# Nanobody designs against a Fusobacterium Panacea domain protein

An isoleucine near the end of a helix, flanked by an arginine and a serine, marked the site studied here. The target was the antitoxin SocA-like Panacea domain-containing protein of Fusobacterium nucleatum, and the binder was a nanobody. Nothing was measured in the lab: every structure and every outcome was computed.

Target sequence: MIYNIFKRSVKNMEKILNVAEYIFKEYYRISGEYIDEMKLQKLLYFSQRESLAILNKPMFSENFEGWKYGPVSREVRTYFTPKDGITTNTEDIKSENKYIINNIILEYGSLAS

Starting nanobody: DVQLQESGGGLVQAGGSLRLSCAASGSVSSIRVMGWWRQAPGKEREFVARIYSSGDIRLADSVKGRFTISIDSAENTLALQMNRLKPEDTAVYYCFAAGPGSYWGQGTQVTVSS

Co-folded model of the target and the binder:
Amino acid sequence: MIYNIFKRSVKNMEKILNVAEYIFKEYYRISGEYIDEMKLQKLLYFSQRESLAILNKPMFSENFEGWKYGPVSREVRTYFTPKDGITTNTEDIKSENKYIINNIILEYGSLAS
Amino acid sequence: DVQLQESGGGLVQAGGSLRLSCAASGSVSSIRVMGWWRQAPGKEREFVARIYSSGDIRLADSVKGRFTISIDSAENTLALQMNRLKPEDTAVYYCFAAGPGSYWGQGTQVTVSS
């Protein structure tokens, strides 16, 4: 019974590629500009950190790497293309996570300087 | 929650002008950006213009020099002044706003006849 609860909890987390695709689309929707990979990686990192701080749970389970390049997801780097972003088997992001992501985009995306 | 209501669409001859308005209601103090997108039949929705709460403005290249975006503080509304309209400007124009949440209006039709 406890094992099944854990399994459901992990299954309900977002996939990092879906979060990345949402950030790419929402950043363009809000700003009218295409986000580059470096800023996308930064906003992904901040979204995860905010989820941990406010909801006491990770938004996604995938890890970041790279001390010398800042926080980087290799999976996101692999699938990211300039101007097209990330196009995968997209599922809708949960509303509570959209709320977090939208605040991160507006606060850390250099949209209102 | 924020609710958005567009107005000012209509039929106009090429070279003419229209002014779109978007009234925001509800939790309006939370809004950090407002703007306009448009969608022509059979095409994807495309960016037109946005204005941040800081006053920073961006217009799509296709409308620069013809369209102006502003906030009318007397009416607490977002406006899009559209001048020298072309048939290719024909679309449904959507107001959007974002802050902690993201919101779309219902859209207003703009038709530019040749």
């Amino acid at each position: 019974m406890i094992y099944n609860i854990f399994k459901r909890s992990v299954k309900n987390m977002e996939k990092i590629l879906n979060v990345a695709e949402y950030i790419f689309k929402e950043y363009y929707r809000i700003s009218g500009e295409y986000i580059d990979e470096m800023k996308l990686q930064k906003l992904l990192y901040f979204s995860q950190r905010e989820s941990l701080a406010i909801l006491n749970k990770p938004m996604f389970s995938e890890n970041f790497e790279g001390w010398k390049y800042g926080p980087v997801s290799r999976e996101v780097r692999t699938y990211f293309t300039p101007k097209d972003g990330i196009t995968t088997n997209t599922e809708d992001i949960k509303s509570e996570n959209k709320y977090i992501i939208n605040n991160i985009i507006l606060e850390y995306g250099s949209l209102a300087s | 929650d924020v609710q958005l209501q567009e107005s000012g669409g209509g039929l106009v001859q090429a070279g003419g002008s229209l002014r779109l308005s978007c009234a925001a209601s509800g939790s309006v103090s939370s809004i950090r950006v407002m703007g306009w997108w448009r969608q022509a039949p059979g095409k994807e929705r495309e960016f037109v213009a946005r204005i941040y709460s800081s006053g920073d403005i961006r217009l799509a290249d296709s409308v620069k020099g013809r369209f102006t975006i502003s906030i009318d503080s007397a009416e607490n509304t977002l406006a899009l002044q559209m001048n020298r309209l072309k048939p290719e400007d024909t679309a449904v124009y959507y107001c959007f706003a974002a802050g902690p949440g993201s919101y779309w209006g219902q859209g207003t039709q703009v038709t530019v006849s040749s």

Numbering ran sequentially along each chain, without an antibody scheme. In the starting model, binder F96 and A98 lay against that isoleucine, target I30, and framework W37 and W104 met target R29. CDR2 reached target S31 and the loop residues G32 and E33, while CDR3 extended to target Y99 on another helical stretch. Each change was made to the working design, the best up to that point, and compared with it.

## Y52->R

For the Y52->R variant, binding was expected to be weaker than the starting design's. Binder Y52, in CDR2, had rested against target L111, and with arginine no reliable pose emerged. A charged, flexible side chain was probably a poor substitute for a ring beside leucine. The change was dropped.

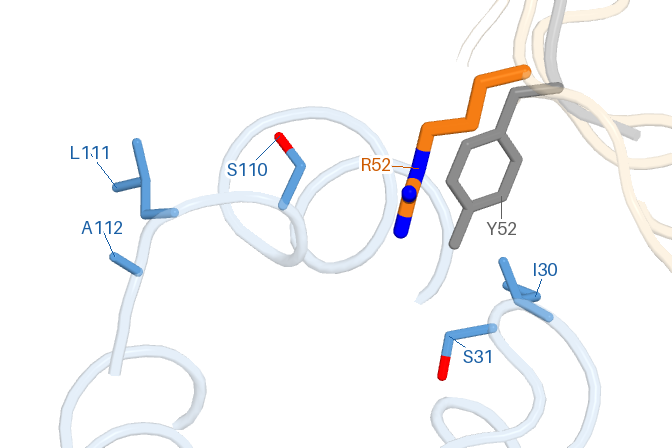
Y52->R near target I30, S31 and L111, with the old side chain gray, the new one orange and target residues blue. Dashes in these pictures mark polar contacts in a single prediction; only those that persist from model to model count as bonds in the text.

## R58->L

For R58->L, predicted binding was much lower. Binder R58, in CDR2, had lain along target G32 and E33, hydrogen-bonding to the G32 backbone and forming a salt bridge with E33. Leucine could supply neither polar interaction, a plausible reason the complex was no longer modelled with confidence. Arginine stayed.

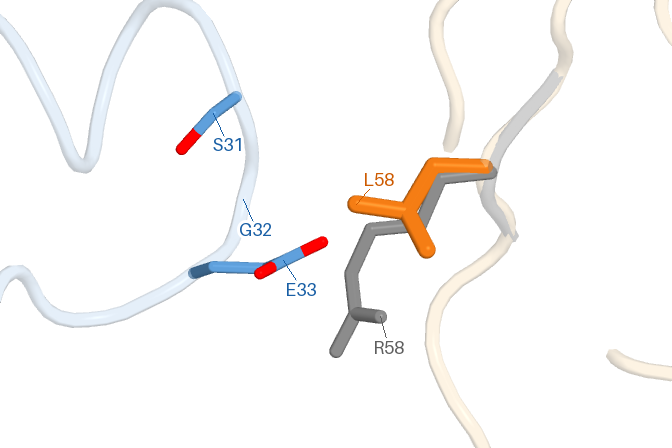
R58->L, laid onto the earlier design's pose, beside target S31, G32 and E33.

## S54->D, F96->Y and Y103->D

Together, S54->D, F96->Y and Y103->D were predicted to be detrimental to binding. Of these binder residues, only F96 in CDR3 had held a steady contact, against target I30. The variant's placement was uncertain, and the effect of the new hydroxyl could not be separated from that of the added negative charges. None was kept.

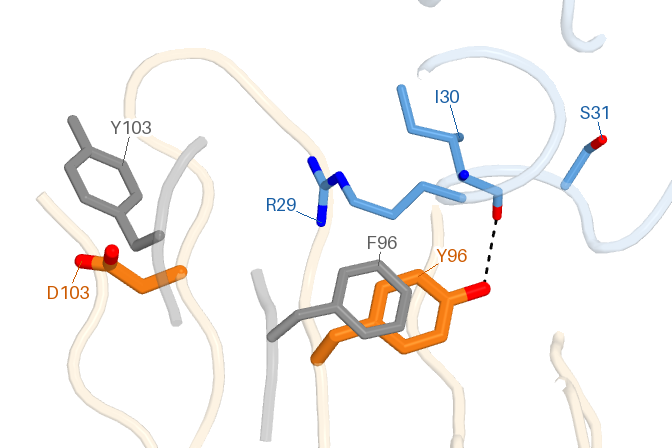
F96->Y and Y103->D with target R29, I30 and S31.

## G101->Y

The G101->Y variant was expected to bind more strongly than the working design. Binder G101, in CDR3, had only grazed target Y99, whereas tyrosine packed against it, probably supplying aromatic surface that glycine lacked. Binder P100 also gained a backbone hydrogen bond to target N102, and binder Y52 reached target G109. This became the working design.

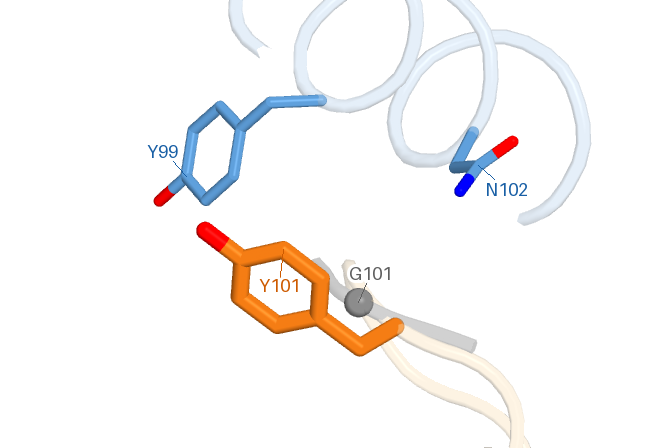
G101->Y with target Y99 and N102.

## R58->L with Y101 present

For R58->L on this background, computed binding was lower. Leucine still touched target E33, but arginine's salt bridge was gone, as was the contact between binder Y52 and target G109. Touching the glutamate apparently did not make up for losing the opposite charge. R58 was retained.

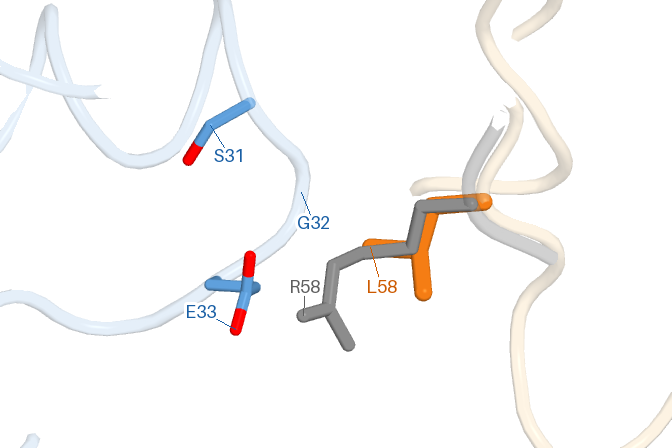
R58->L with target S31, G32 and E33.

## P100->G

P100->G was predicted to benefit binding. Glycine gave up proline's packing against target Y99 but kept the backbone hydrogen bond to target N102. Binder S102 now bonded to that asparagine too, binder V33 met target I30, and binder F47 met target Y28, although binder Y52 left target G109. A smaller, more flexible residue may have let CDR3 settle more closely. The change was carried forward.

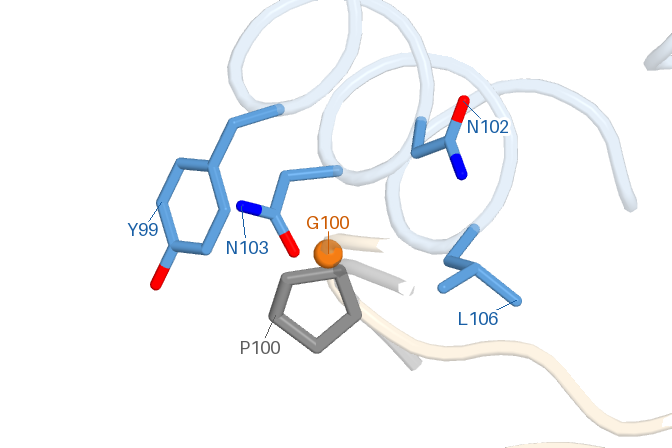
P100->G with target Y99, N102, N103 and L106.

## G100->F, Y101->K and S102->K

With G100->F, Y101->K and S102->K, binding was expected to be far weaker than the working design's. This CDR3 segment had hydrogen-bonded to target E26 and N102, with binder Y101 against target S95 and Y99. No dependable pose remained. Crowding and loss of the tyrosine ring were both possible causes, and the set was discarded.

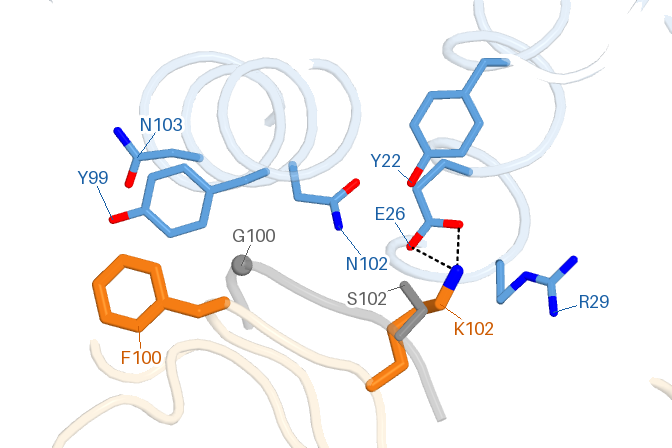
G100->F and S102->K near target E26, R29, Y99 and N102.

## R32->K

For R32->K, predicted binding held steady. At this CDR1 position, lysine leaned on target L106 as arginine had. Both have a long aliphatic stem, so the contact probably did not depend on arginine's guanidinium group. The working design kept R32.

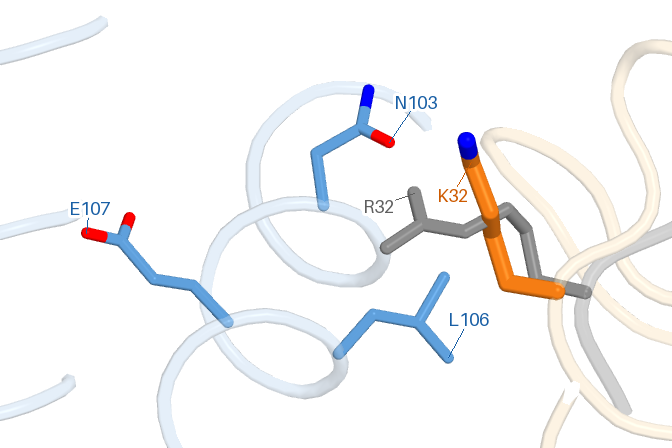
R32->K with target N103, L106 and E107.

## Y52->R with G100 and Y101 present

On this background, Y52->R was predicted to be strongly detrimental. Binder Y52 had only brushed target I30, S31 and S110, and arginine brushed just the serines. Such faint contacts did not explain the size of the loss, though a charge near I30 may have been unfavorable. Tyrosine stayed.

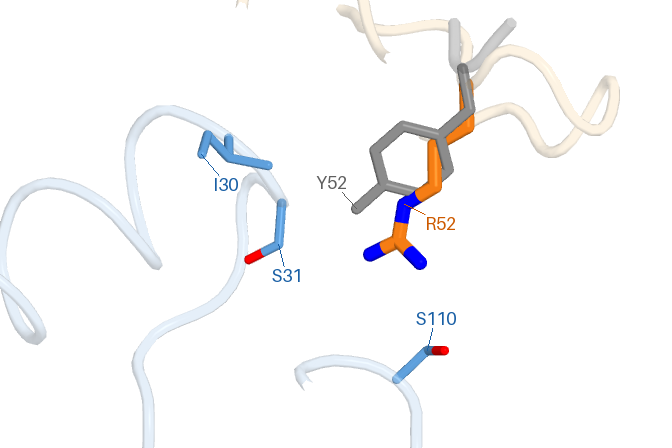
Y52->R with target I30, S31 and S110.

## R50->Y, A98->M and G100->Q

The variant with R50->Y, A98->M and G100->Q was expected to bind much more weakly. Binder R50, in CDR2, had hydrogen-bonded to the target S31 backbone, binder A98 had sat against target I30, and the binder G100 backbone had bonded to target N102. The variant could not be placed reliably, and no single change could be blamed. All were dropped.

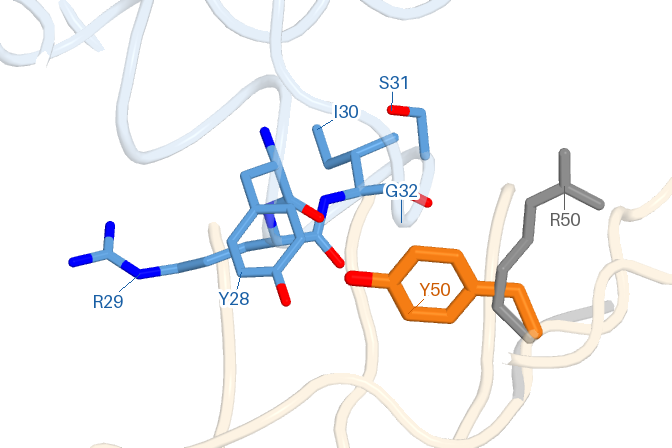
R50->Y, laid onto the earlier design's pose, near target R29, I30, S31 and G32.

## R50->L, R58->K and G99->P

For R50->L, R58->K and G99->P together, computed binding was far lower, with no convincing pose. Lysine preserved the charge facing target E33, but leucine could not replace arginine's bond to target S31. Proline also restricted the backbone where binder G99 had bonded to target N102. Their separate effects were unresolved, and none was kept.

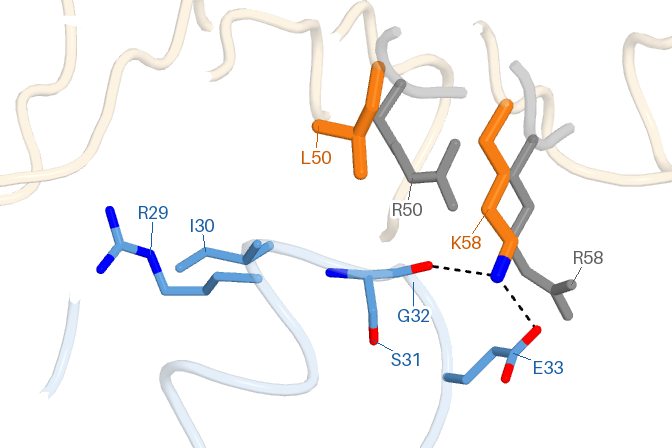
R50->L and R58->K with target I30, S31, G32 and E33.

## S53->T, G100->P and S102->T

S53->T, G100->P and S102->T were jointly predicted to harm binding greatly. Binder S53 had made no lasting contact, while binder G100 had bonded to target N102 and binder S102 to target E26 and N102. The pose became uncertain. Restoring proline reversed an earlier gain, but the threonines may also have contributed. The set was dropped.

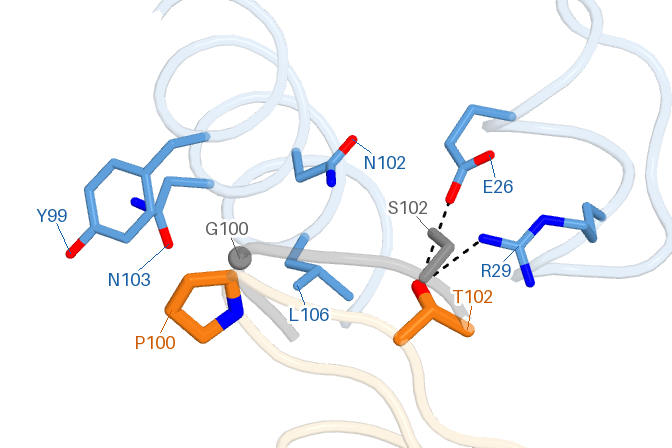
G100->P and S102->T near target E26, R29, Y99 and N102.

## F96->R

For the F96->R variant, binding was expected to be far weaker. Phenylalanine had packed against target R29 and I30. Arginine stayed against R29 and gained a salt bridge with target E26, but left I30. Binder V33 and A98 also lost I30, and binder W104 lost target R29. The new ion pair apparently could not pay for the disrupted nonpolar cluster, so F96 remained.

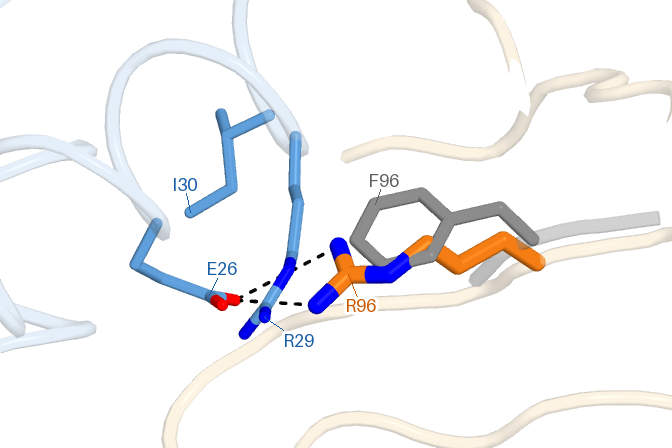
F96->R with target E26, R29 and I30.

## R50->K

For R50->K, predicted binding fell sharply, and no trustworthy pose was found. Because the charge was preserved, the bond to the target S31 backbone may have needed arginine's reach and planar hydrogen-bonding group. R50 was kept.

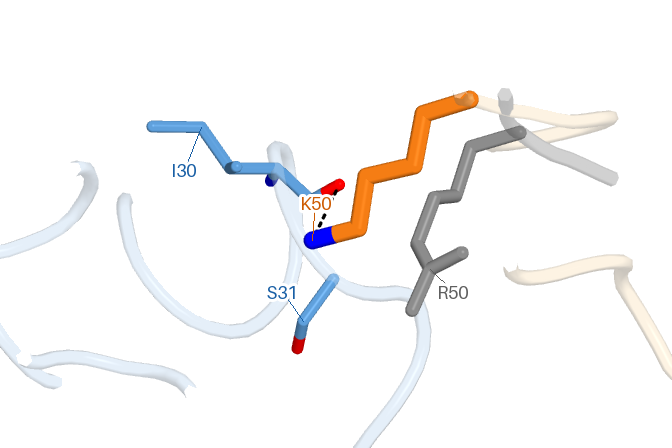
R50->K with target I30 and S31.

## G100->M

G100->M was predicted to be very unfavorable for binding. Methionine packed against target Y99, but the backbone bond to target N102 disappeared. So did the contacts gained with glycine: binder V33 with target I30, binder F47 with target Y28, and binder S102 with target N102. As with proline, a side chain here seemed to cost more than its own packing returned. Glycine stayed.

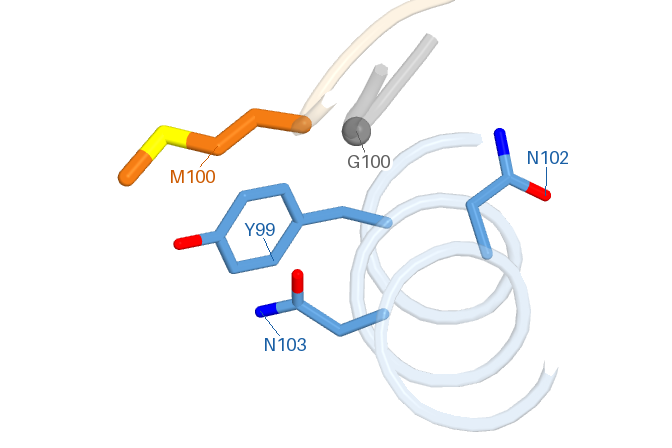
G100->M with target Y99, N102 and N103.

## S102->H

The S102->H variant was expected to bind far more weakly than the working design. The binder's small serine had hydrogen-bonded to target E26 and N102, and histidine gave no well-defined complex. Its ring was perhaps too large for that space despite being polar. The change was dropped.

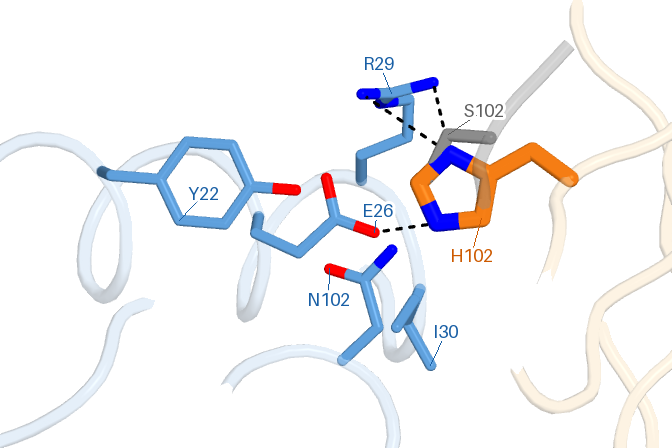
S102->H near target E26, R29 and N102.

## R32->K, Y52->F and R58->K

For R32->K, Y52->F and R58->K together, predicted binding was higher. Binder K32 kept the contact with target L106, and binder K58 kept the packing along target G32 and E33 and the salt bridge. Where Y52 had made only glancing contacts, F52 packed against target I30, L111 and A112. Losing the hydroxyl may have suited that nonpolar patch, but only R32->K had been tried alone, with little effect, so the credit could not be assigned. All three were carried forward.

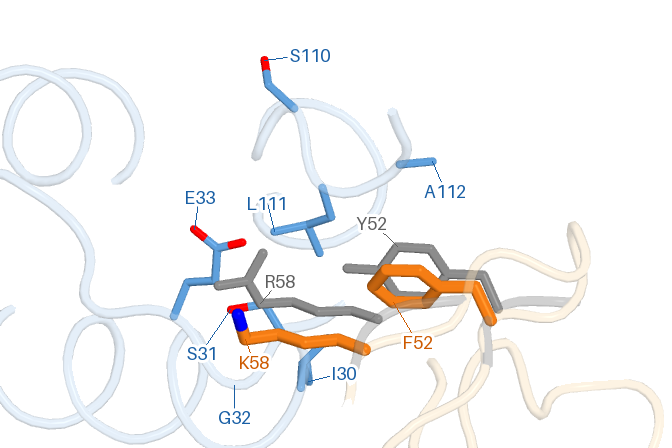
Y52->F and R58->K near target I30, G32, E33, L111 and A112.

## K58->N

K58->N was predicted to be highly detrimental to binding. Lysine had run along target G32 and formed a salt bridge with E33, and asparagine left the pose unresolved. Like leucine, it was shorter and uncharged, suggesting a need for a long cationic side chain. K58 stayed.

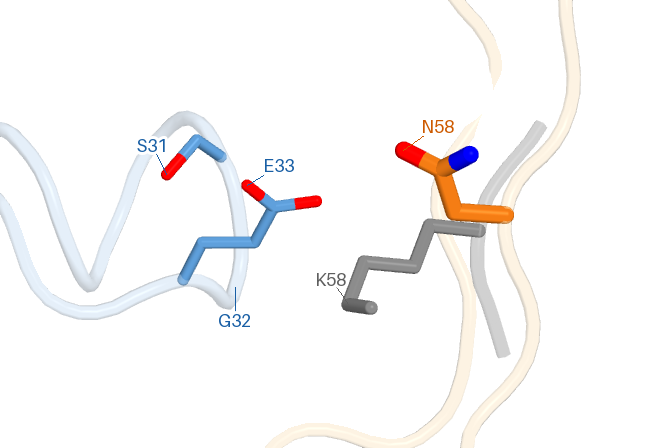
K58->N with target S31, G32 and E33.

## V33->Y

For the V33->Y variant, binding was expected to be much weaker. Binder V33, in CDR1, had fitted against target I30, and the tyrosine variant had no credible placement. A large ring probably overfilled a space shared with binder F52, F96 and A98. Valine was retained.

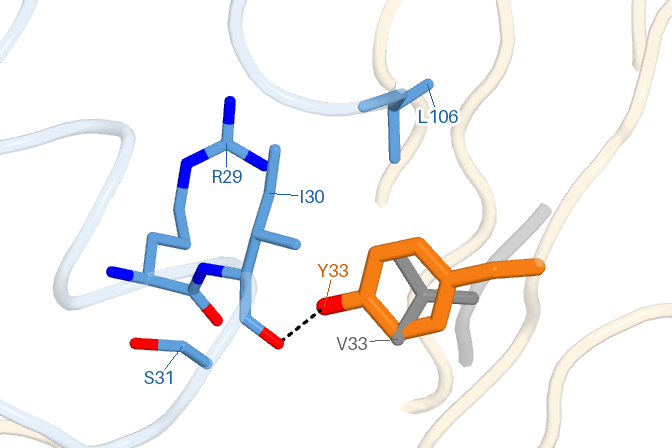
V33->Y with target R29, I30, S31 and L106.

## The resulting design

The best design carried R32->K, Y52->F, R58->K, P100->G and G101->Y. It was predicted to bind far better than the start, although confidence in its modelled interface was only moderate.

Final nanobody: DVQLQESGGGLVQAGGSLRLSCAASGSVSSIKVMGWWRQAPGKEREFVARIFSSGDIKLADSVKGRFTISIDSAENTLALQMNRLKPEDTAVYYCFAAGGYSYWGQGTQVTVSS

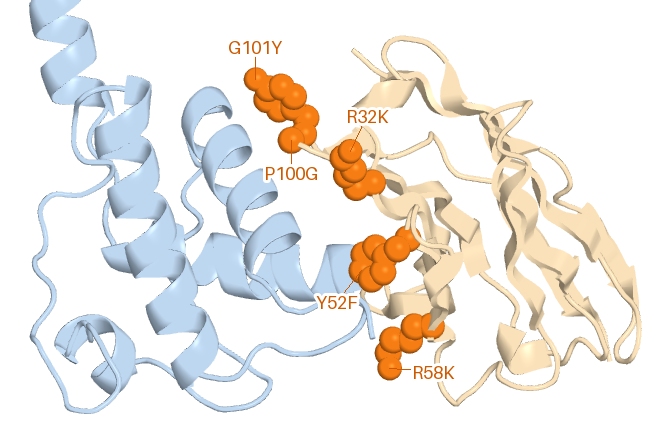
The whole final complex, with the target pale blue, the binder pale orange and the side chains that differ from the start as orange spheres.

## What the predictions favored

The predictions favored a close, nonpolar enclosure of target I30: compact binder V33 and A98, with aromatic F96 and F52, the latter also reaching target L111 and A112. Arginine at binder position 52 or 96 and tyrosine at 33 were disfavored. Framework W37, W104 and F47 lay along target Y28, R29 and G32, but were never varied.

Beside that patch, the models preferred arginine at binder position 50 for the target S31 backbone, with lysine a poor substitute. Binder position 58 called for arginine or lysine opposite target E33, rather than leucine or asparagine. Either basic residue served at binder position 32, against target L106.

In CDR3, the favored arrangement had binder G99 and G100 offering their backbone to target N102, an aromatic Y101 against target Y99, and a small S102 bonding to target E26 and N102. Bulk at binder position 100 or 102 was best avoided, as was any new contact gained at the expense of the packing around target I30.